# A nanobody against an Abiotrophia UPF0302 domain-containing protein

The starting design is a nanobody that sits against a mostly helical face of its target, a UPF0302 domain-containing protein from Abiotrophia.

Target sequence: MINKHQRKRQFIAWLLQHYRHANPTVNYFLEFLMVQPDYIQYVEFSDQVEYASHGVYISYVEQTAVPFRYYKEGKSYSSCEQAFHDLRLNAQGAQPVTFYIELNIPDYIATLYRYDLFTQPDYLPEDSAFLDQLEMGLTQVTRQVRRKQLKEQVDLALDQGAFDIVNQLLNQLEELEGHDQDY

Starting nanobody: QLQLVESGGGLVQAGGSLRLSCTASGFTNPAGWFRQGPGKEREFVASISPLGYFTYYADSVKGRFTISRDNAKNTLYLQMNSLKSEDTAVYYCAAIDPRRPFDFEREESYSYWGKGTRVTVSS

Backbone model:
């Protein structure tokens, strides 16, 4: 098994062989990471990097409104040169921090998993009210899908005369409706 | 301090070819070629990224000139084909200090320069 540093270089080499960014400085930035082990060690690949203290977003989508964005401590910059400058200063500093890169390319997450490079974002907001609202919305969608499935199964069981199965399914449907009170 | 040394210049007939070389100890920089014709401003010719993934050419030389590098030999090359009298110039090897923001095609981004090699294209 090759180490993470080598996997990062292999992924970037693959990227540069398949994609050319319209901004030449972005292309150089990625090549620079391949030849400078002192800097690539502070780079991880993830998503939702706008929430990271140092996030770099690079899009290869044609005619995108946002071909590049650098997020630094709640501010954003369109300049790749600023991101590159900060990365160099970071590697020379006493306490380097992680820069997180996100790429908008086809199959990005799947490709990162193939290289064993996807880093879970540890920088996402921990707003419990927001997380509760998201969980309730997802739970509600899941309950609606499951409720629809159960109703279809009840209809099928009634058509087949399987009344013991109908009673079991109706109990499950009733349990789903009882959980609505908890949220 | 990066010391760039060009070679390969000379006299050549129109339609002919020349290959320029540029060497330096520890030559891993983004690098390129510029030229200055008689009575003209120095102009961009071609540049190449450190690993060669990206190359850039002036419109006047696209399709005729090819930039390449061999990092094991610390050498930058410019293959010049289908030469025209307008290509007569002193050709300079140049390299970028990558510790600052830069543009591959802008002369102002290049921090290290060779002394140049003369190419004369006769008609």
């Amino acid at each position: 098994m090759i180490n993470k540093h080598q996997r990062k270089r292999q992924f970037i080499a693959w990227l540069l062989q398949h994609y050319r960014h319209a901004n030449p400085t972005v292309n150089y930035f990625l090549e620079f990471l391949m030849v400078q082990p002192d800097y690539i060690q502070y780079v991880e690949f993830s998503d939702q990097v706008e929430y990271a203290s140092h996030g770099v977003y690079i899009s290869y989508v044609e005619q995108t409104a946002v071909p590049f964005r650098y997020y630094k401590e709640g501010k954003s910059y369109s300049s790749c040169e600023q991101a590159f400058h900060d990365l160099r200063l970071n590697a020379q500093g006493a306490q380097p921090v992680t820069f997180y890169i996100e790429l908008n390319i086809p199959d990005y997450i799947a490709t990162l998993y193939r290289y064993d490079l996807f880093t879970q974002p540890d920088y996402l907001p921990e707003d419990s009210a927001f997380l509760d609202q998201l969980e309730m919305g997802l739970t509600q969608v899941t309950r609606q899908v499951r409720r629809k499935q159960l109703k279809e199964q009840v209809d099928l069981a009634l058509d087949q005369g399987a009344f013991d199965i109908v009673n079991q399914l109706l109990n499950q449907l009733e349990e789903l409706e009882g959980h609505d009170q908890d949220y | 301090q990066l010391q760039l040394v060009e070679s390969g210049g000379g006299l050549v007939q129109a339609g002919g070819s020349l290959r320029l070389s540029c060497t330096a100890s520890g030559f891993t920089n983004p690098a390129g070629w510029f030229r200055q014709g008689p009575g003209k401003e120095r102009e961009f010719v071609a540049s190449i990224s450190p690993l060669g993934y990206f190359t850039y050419y002036a419109d006047s030389v696209k399709g005729r000139f090819t930039i390449s590098r061999d990092n094991a030999k610390n050498t930058l090359y410019l293959q010049m084909n289908s030469l025209k009298s307008e290509d007569t110039a002193v050709y300079y090897c140049a390299a970028i200090d990558p510790r600052r923001p830069f543009d591959f095609e802008r002369e102002e981004s290049y921090s290290y320069w060779g002394k140049g090699t003369r190419v004369t294209v006769s008609s």

Numbering runs sequentially along each chain, not by an antibody scheme, and residues are the binder's unless marked as the target's. Pro30, Pro50, Pro98, Phe102 and Phe104 gather around target Tyr28. Ser49 and the backbones of Leu51 and Tyr53 hydrogen-bond to target Glu31.

All structures and binding changes are computed rather than measured, the changes reflecting how a structure prediction model rates each variant's interface.

## Around target Met34 and Arg88

Round 1. What does mutating tyrosine 53 to threonine do?

Prediction: Binding is much weaker. Tyr53 lies against target Leu16, Gln17, Glu31 and Met34, a patch threonine is probably too short to cover. The variant cannot be placed reliably.

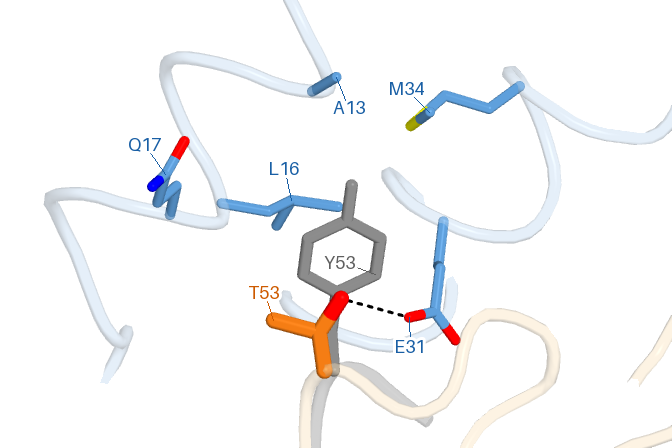
Tyrosine 53 (old side chain, gray) to threonine (new, orange), beside target Leu16, Glu31 and Met34 (blue). Dashes in these pictures mark polar contacts in a single prediction; some don't hold up in repeat predictions, and the text doesn't count them.

Round 2. What about serine 49 to threonine with arginine 99 to phenylalanine?

Prediction: Binding is stronger, and this becomes the template, the design that further mutations build on. Thr49 keeps the hydrogen bond to target Glu31. Arg99 puts a positive charge beside target Arg88, whereas Phe99 nestles against target Phe32, Tyr39 and Arg88. Trading repulsion for aromatic packing plausibly helps, though Thr49 may contribute.

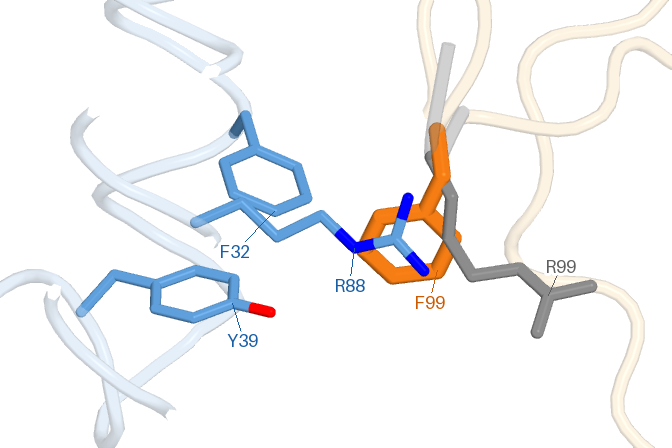
Arginine 99 to phenylalanine, with target Phe32, Tyr39 and Arg88.

Round 3. How do tyrosine 53 to arginine and phenylalanine 102 to glycine fare?

Prediction: The pair binds far more weakly, with no dependable pose. It removes the rings resting on target Leu16 and Tyr28, and neither loss can be singled out.

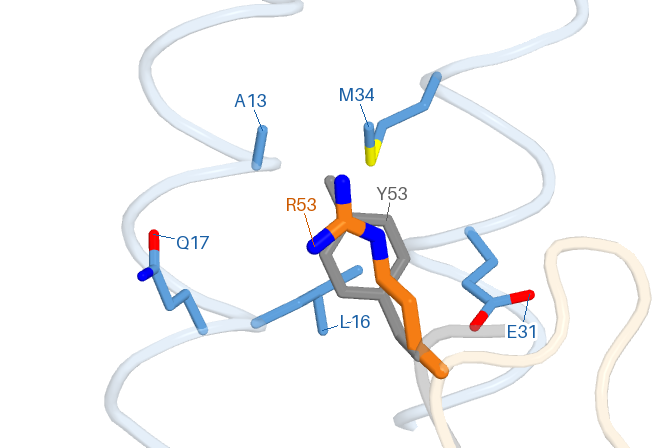
Tyrosine 53 to arginine, with target Leu16, Glu31 and Met34.

Round 4. What follows from threonine 49 to serine with phenylalanine 99 to glycine?

Prediction: Binding weakens sharply, and the placement is uncertain. Glycine offers no side chain to target Phe32, Tyr39 or Arg88. Since the starting design docks with Ser49, Gly99 is the likelier cause of the lost pose.

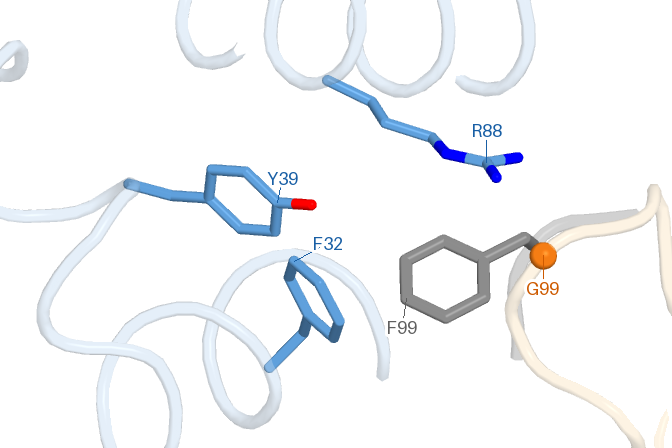
Phenylalanine 99 to glycine, overlaid on the template's pose near target Phe32, Tyr39 and Arg88.

Round 5. What happens on mutating tyrosine 53 to tryptophan?

Prediction: Binding is weaker. Tryptophan reaches the same residues, but Leu51 leaves target Met34 and Gly52 loses its backbone hydrogen bond to target Glu31. The larger ring may displace its loop, outweighing contacts gained elsewhere.

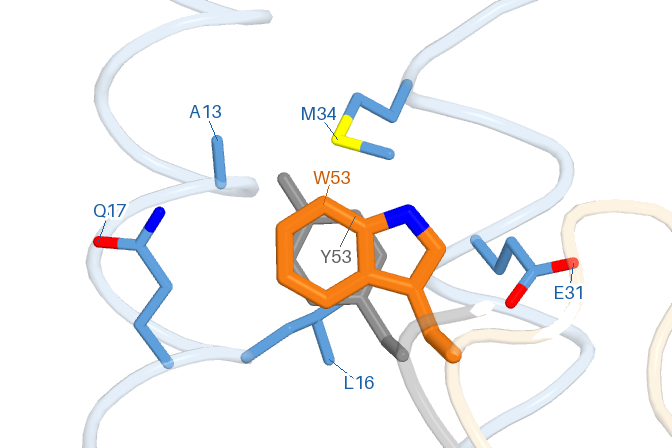
Tyrosine 53 to tryptophan, with target Leu16, Gln17 and Met34.

## Target Pro24, Tyr28 and the flanking patches

Round 6. What do glycine 52 to serine and phenylalanine 102 to glycine do?

Prediction: They strengthen binding and join the template. Position 52 gives up its backbone hydrogen bond to target Glu31 and position 102 leaves target Tyr28, but Pro101 now settles against target Tyr28 and Phe84. Removing the ring may let this loop sit better, although neither mutation is tested alone.

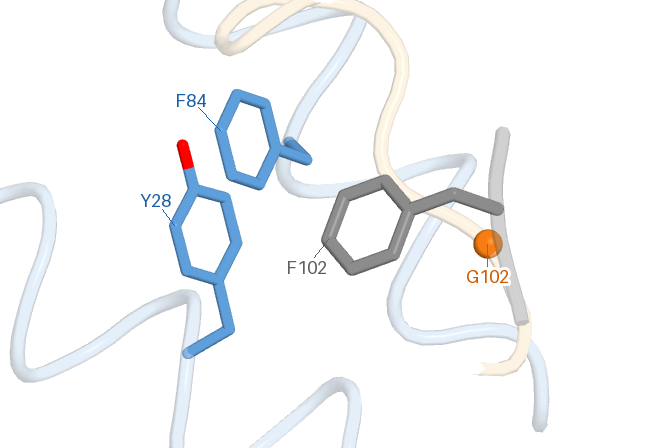
Phenylalanine 102 to glycine, with target Tyr28 and Phe84.

Round 7. How does glutamate 105 to tyrosine fare?

Prediction: Binding is stronger, so Tyr105 is kept. Glutamate has no lasting contact, and tyrosine only grazes target Pro24. The benefit may be indirect: Tyr56 now meets target Arg20 and hydrogen-bonds to target Asn27, while Phe99 gains a backbone hydrogen bond to target Arg88.

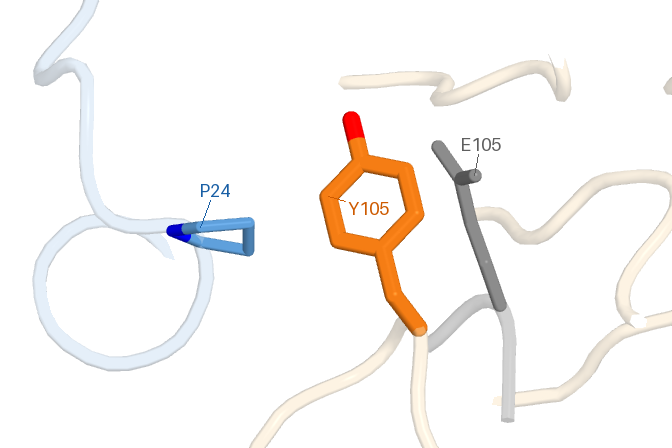
Glutamate 105 to tyrosine, with target Pro24.

Round 8. What about tyrosine 53 to arginine with isoleucine 96 to methionine?

Prediction: Binding is essentially unchanged, and the template stands. Arginine covers target Leu16, Glu31 and Met34 as tyrosine does, probably using its long carbon stem. Neither residue at 96 makes steady contact. Arg53 and Gly102, so costly together in round 3, are tolerated here, suggesting that the surrounding sequence matters.

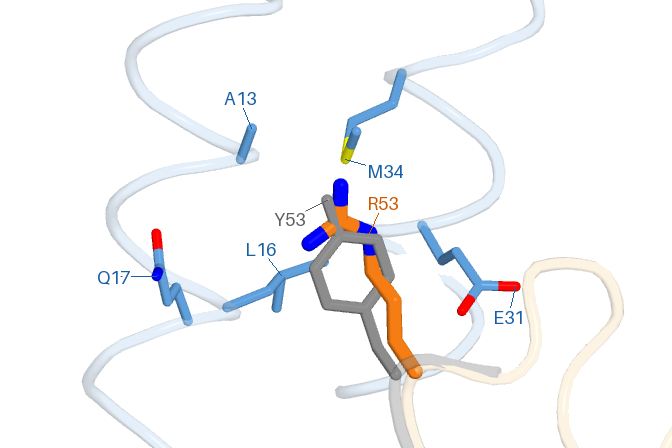
Tyrosine 53 to arginine, with target Leu16, Glu31 and Met34.

Round 9. What comes of phenylalanine 99 to glutamine with proline 101 to leucine?

Prediction: Weaker binding results. Leu101 touches more of the target than proline does, but Gln99 keeps only target Arg88, and Pro98 loses its backbone hydrogen bond to target Tyr28. Lost aromatic packing or a looser loop could be responsible.

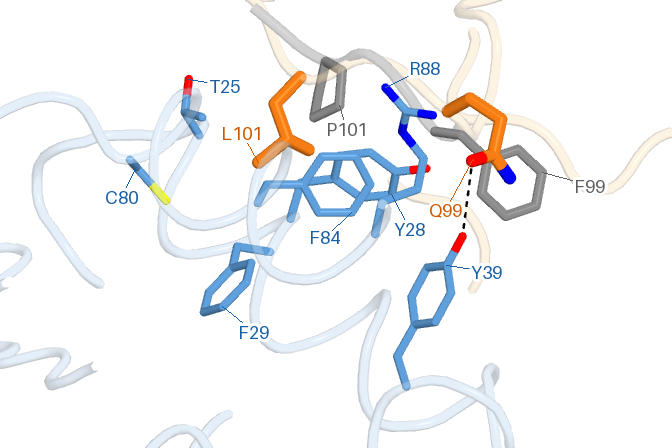
Phenylalanine 99 to glutamine and proline 101 to leucine, with target Tyr28, Tyr39, Phe84 and Arg88.

Round 10. And serine 52 to glycine with phenylalanine 104 to leucine?

Prediction: Binding is much weaker. Position 52 still brushes target Glu31, and Leu104 still meets target Pro24 and Tyr28, so the direct contacts explain little. Elsewhere Tyr56 loses target Arg20 and Phe99 loses target Phe32, hinting at a shifted fit.

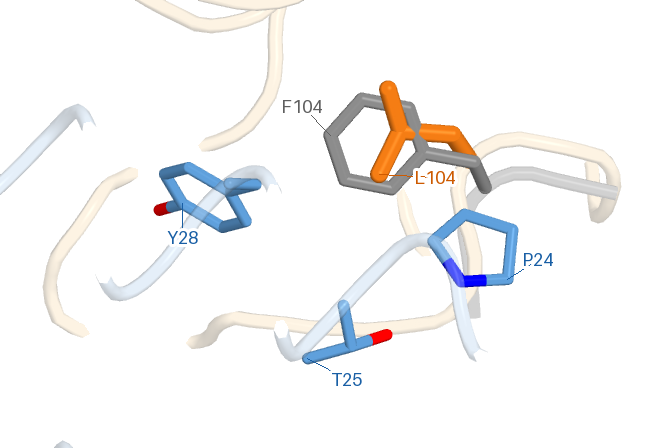
Phenylalanine 104 to leucine, with target Pro24, Thr25 and Tyr28.

Round 11. What do proline 30 to threonine and proline 101 to leucine do?

Prediction: They weaken binding greatly. Both prolines rest on target Tyr28, and without them the nanobody sits differently, with Thr30 skimming target Met34 and Leu101 against target Arg9. Their rigid rings may help hold the original orientation.

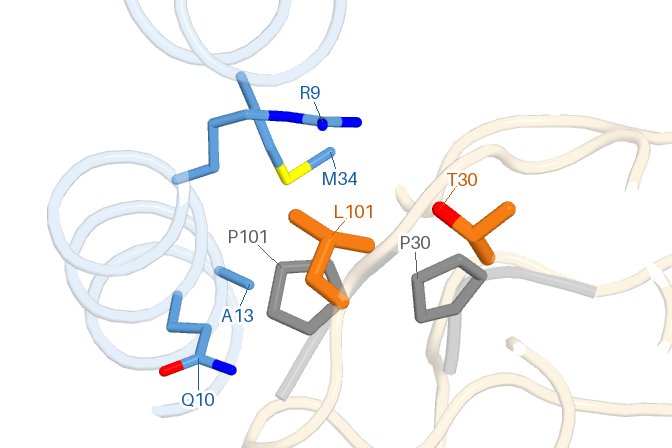
Proline 30 to threonine and proline 101 to leucine, with the template overlaid on the new pose near target Arg9 and Met34.

Round 12. How do glycine 102 to proline and aspartate 103 to threonine fare?

Prediction: Binding stays about level, and neither is kept. Pro102 trades a backbone hydrogen bond to target Thr25 for packing against target Tyr28, while position 103 loses a faint contact with target Glu81. Gains and losses elsewhere appear to cancel.

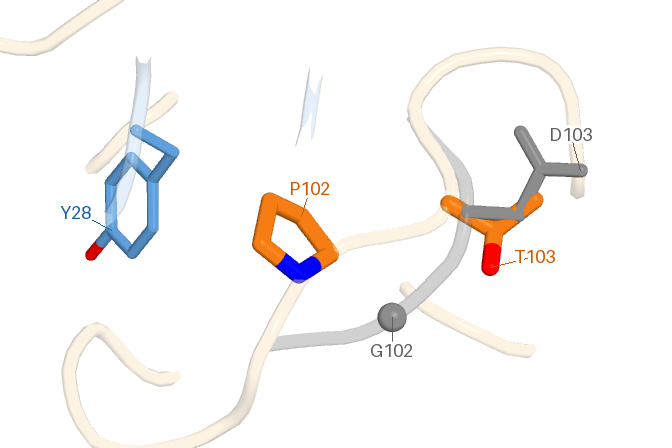
Glycine 102 to proline and aspartate 103 to threonine, with the template overlaid on the new pose near target Tyr28.

## From the target's Arg20 loop to its Glu31 helix

Round 13. What about phenylalanine 54 to histidine with glycine 102 to serine?

Prediction: Binding strengthens, and both enter the template. His54 preserves the ring contacts with target Leu16, Arg20 and Asn27 and adds hydrogen bonds to the backbone of target Leu16 and Tyr19. A polar ring seems to suit this exposed backbone. Ser102, which keeps the backbone bond to target Thr25, may also contribute.

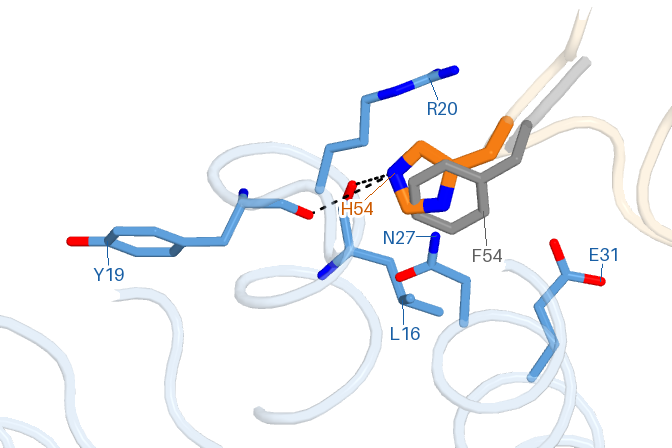
Phenylalanine 54 to histidine, with target Leu16, Tyr19, Arg20 and Asn27.

Round 14. What follows from threonine 49 to serine with aspartate 103 to serine?

Prediction: Binding is far weaker. Ser49 still hydrogen-bonds to target Glu31 but no longer packs against it, and Tyr53 loses its backbone bond there. Threonine's methyl group may brace this site, though position 103 also loses its charge and its light touch on target Glu81.

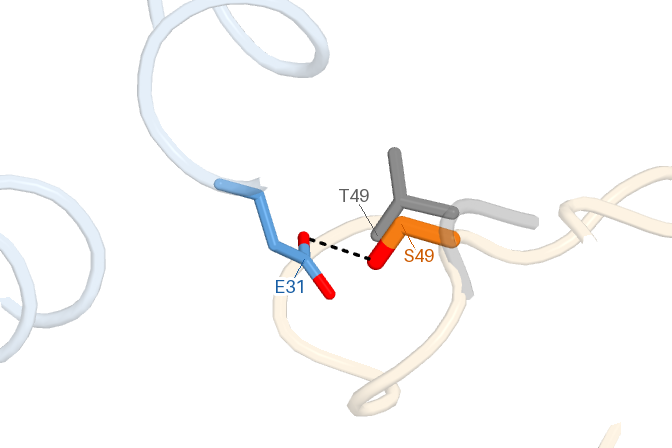
Threonine 49 to serine, with target Glu31.

Round 15. And aspartate 103 to proline with tyrosine 105 to tryptophan?

Prediction: This variant binds much more weakly. The contacts do not show why: Pro103 still skims target Thr25 and Glu81, and Trp105 still covers target Pro24. Proline might strain the loop, or tryptophan might fit awkwardly.

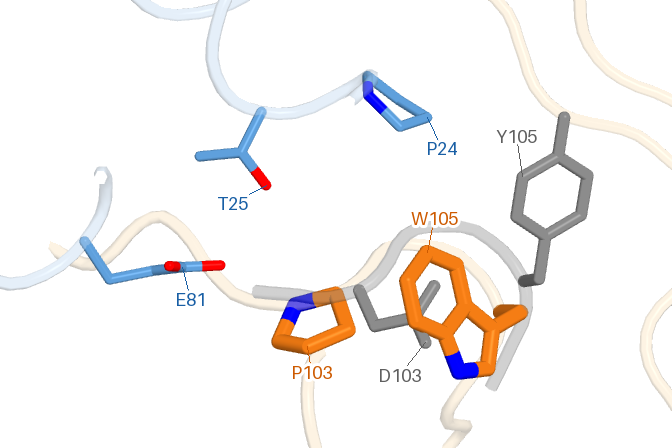
Aspartate 103 to proline and tyrosine 105 to tryptophan, with target Pro24, Thr25 and Glu81.

Round 16. What do threonine 49 to asparagine and histidine 54 to alanine do?

Prediction: Binding weakens steeply, leaving no trustworthy pose. Alanine cannot supply histidine's hydrogen bonds to target Leu16 and Tyr19, and asparagine may fit target Glu31 less well than threonine. Either could matter.

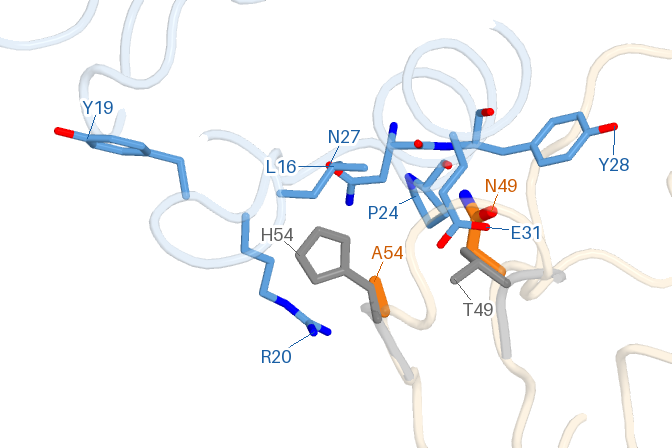
Threonine 49 to asparagine and histidine 54 to alanine, overlaid on the template's pose near target Leu16, Tyr19 and Glu31.

Round 17. How does tyrosine 56 to histidine fare?

Prediction: Binding is much weaker, and the docking is uncertain. Tyr56 lies against target Arg20 and Pro24 while hydrogen-bonding to target Asn27. The shorter histidine probably cannot bridge them.

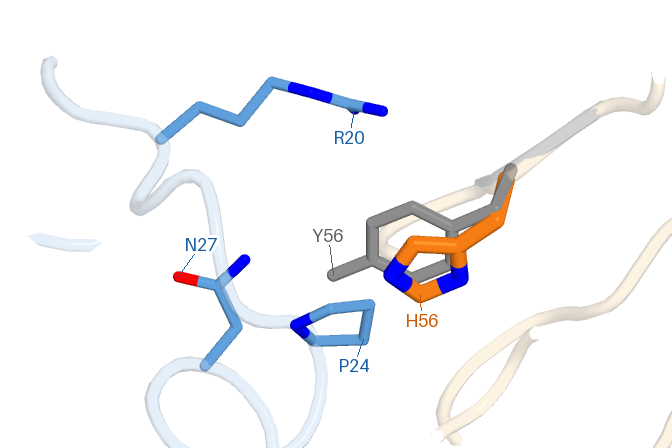
Tyrosine 56 to histidine, overlaid on the template's pose near target Arg20, Pro24 and Asn27.

Round 18. What about proline 50 to tryptophan with phenylalanine 104 to valine?

Prediction: Far weaker binding follows, with no reliable placement. Both original residues touch target Tyr28, and Phe104 also covers target Pro24. Tryptophan may crowd this site, while valine may leave a gap.

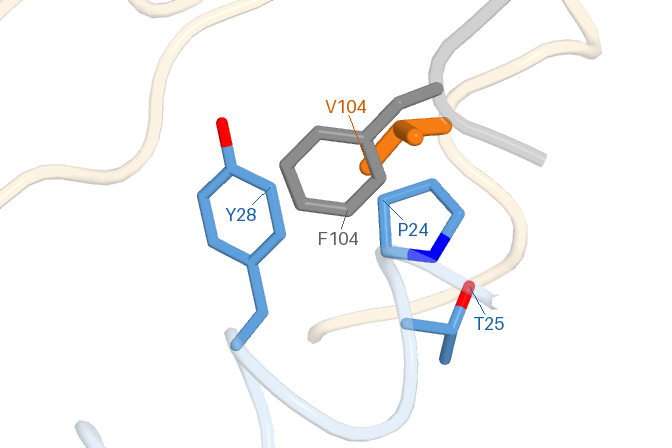
Phenylalanine 104 to valine, with target Pro24, Thr25 and Tyr28.

## The whole interface

The best design is the template from round 13, carrying Thr49, Ser52, His54, Phe99, Ser102 and Tyr105. Its interface is confidently modelled, and its predicted binding is much stronger than the starting design's.

Final nanobody: QLQLVESGGGLVQAGGSLRLSCTASGFTNPAGWFRQGPGKEREFVASITPLSYHTYYADSVKGRFTISRDNAKNTLYLQMNSLKSEDTAVYYCAAIDPFRPSDFYREESYSYWGKGTRVTVSS

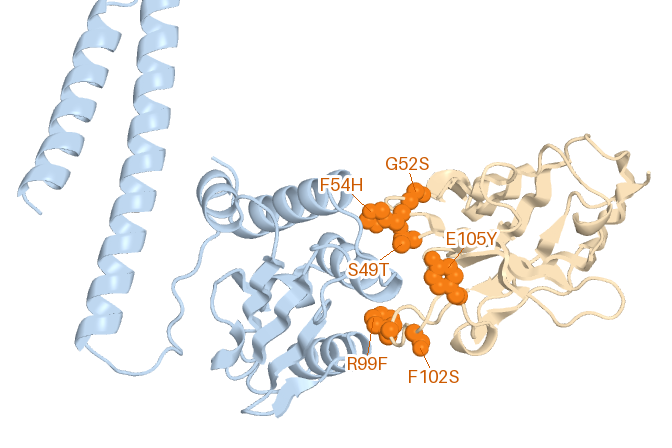
The final complex, with the target pale blue, the binder pale orange and side chains that differ from the start as orange spheres.

The predictions favor rings around target Tyr28 and Pro24: prolines at 30, 50 and 101, phenylalanine at 104 and tyrosine at 105. They also favor threonine at 49 against target Glu31, a long side chain such as tyrosine at 53, a hydrogen-bonding ring at 54, tyrosine at 56, and an uncharged aromatic at 99 beside target Phe32 and Arg88. Position 102 can be small. Only the preferences at 53, 56 and 105 rest on mutations made alone.

The predictions discourage shortening the side chains at 53, 54, 56, 99 or 104, and every variant with tryptophan at 50, 53 or 105 is predicted to bind more weakly. Fit appears to matter more here than bulk.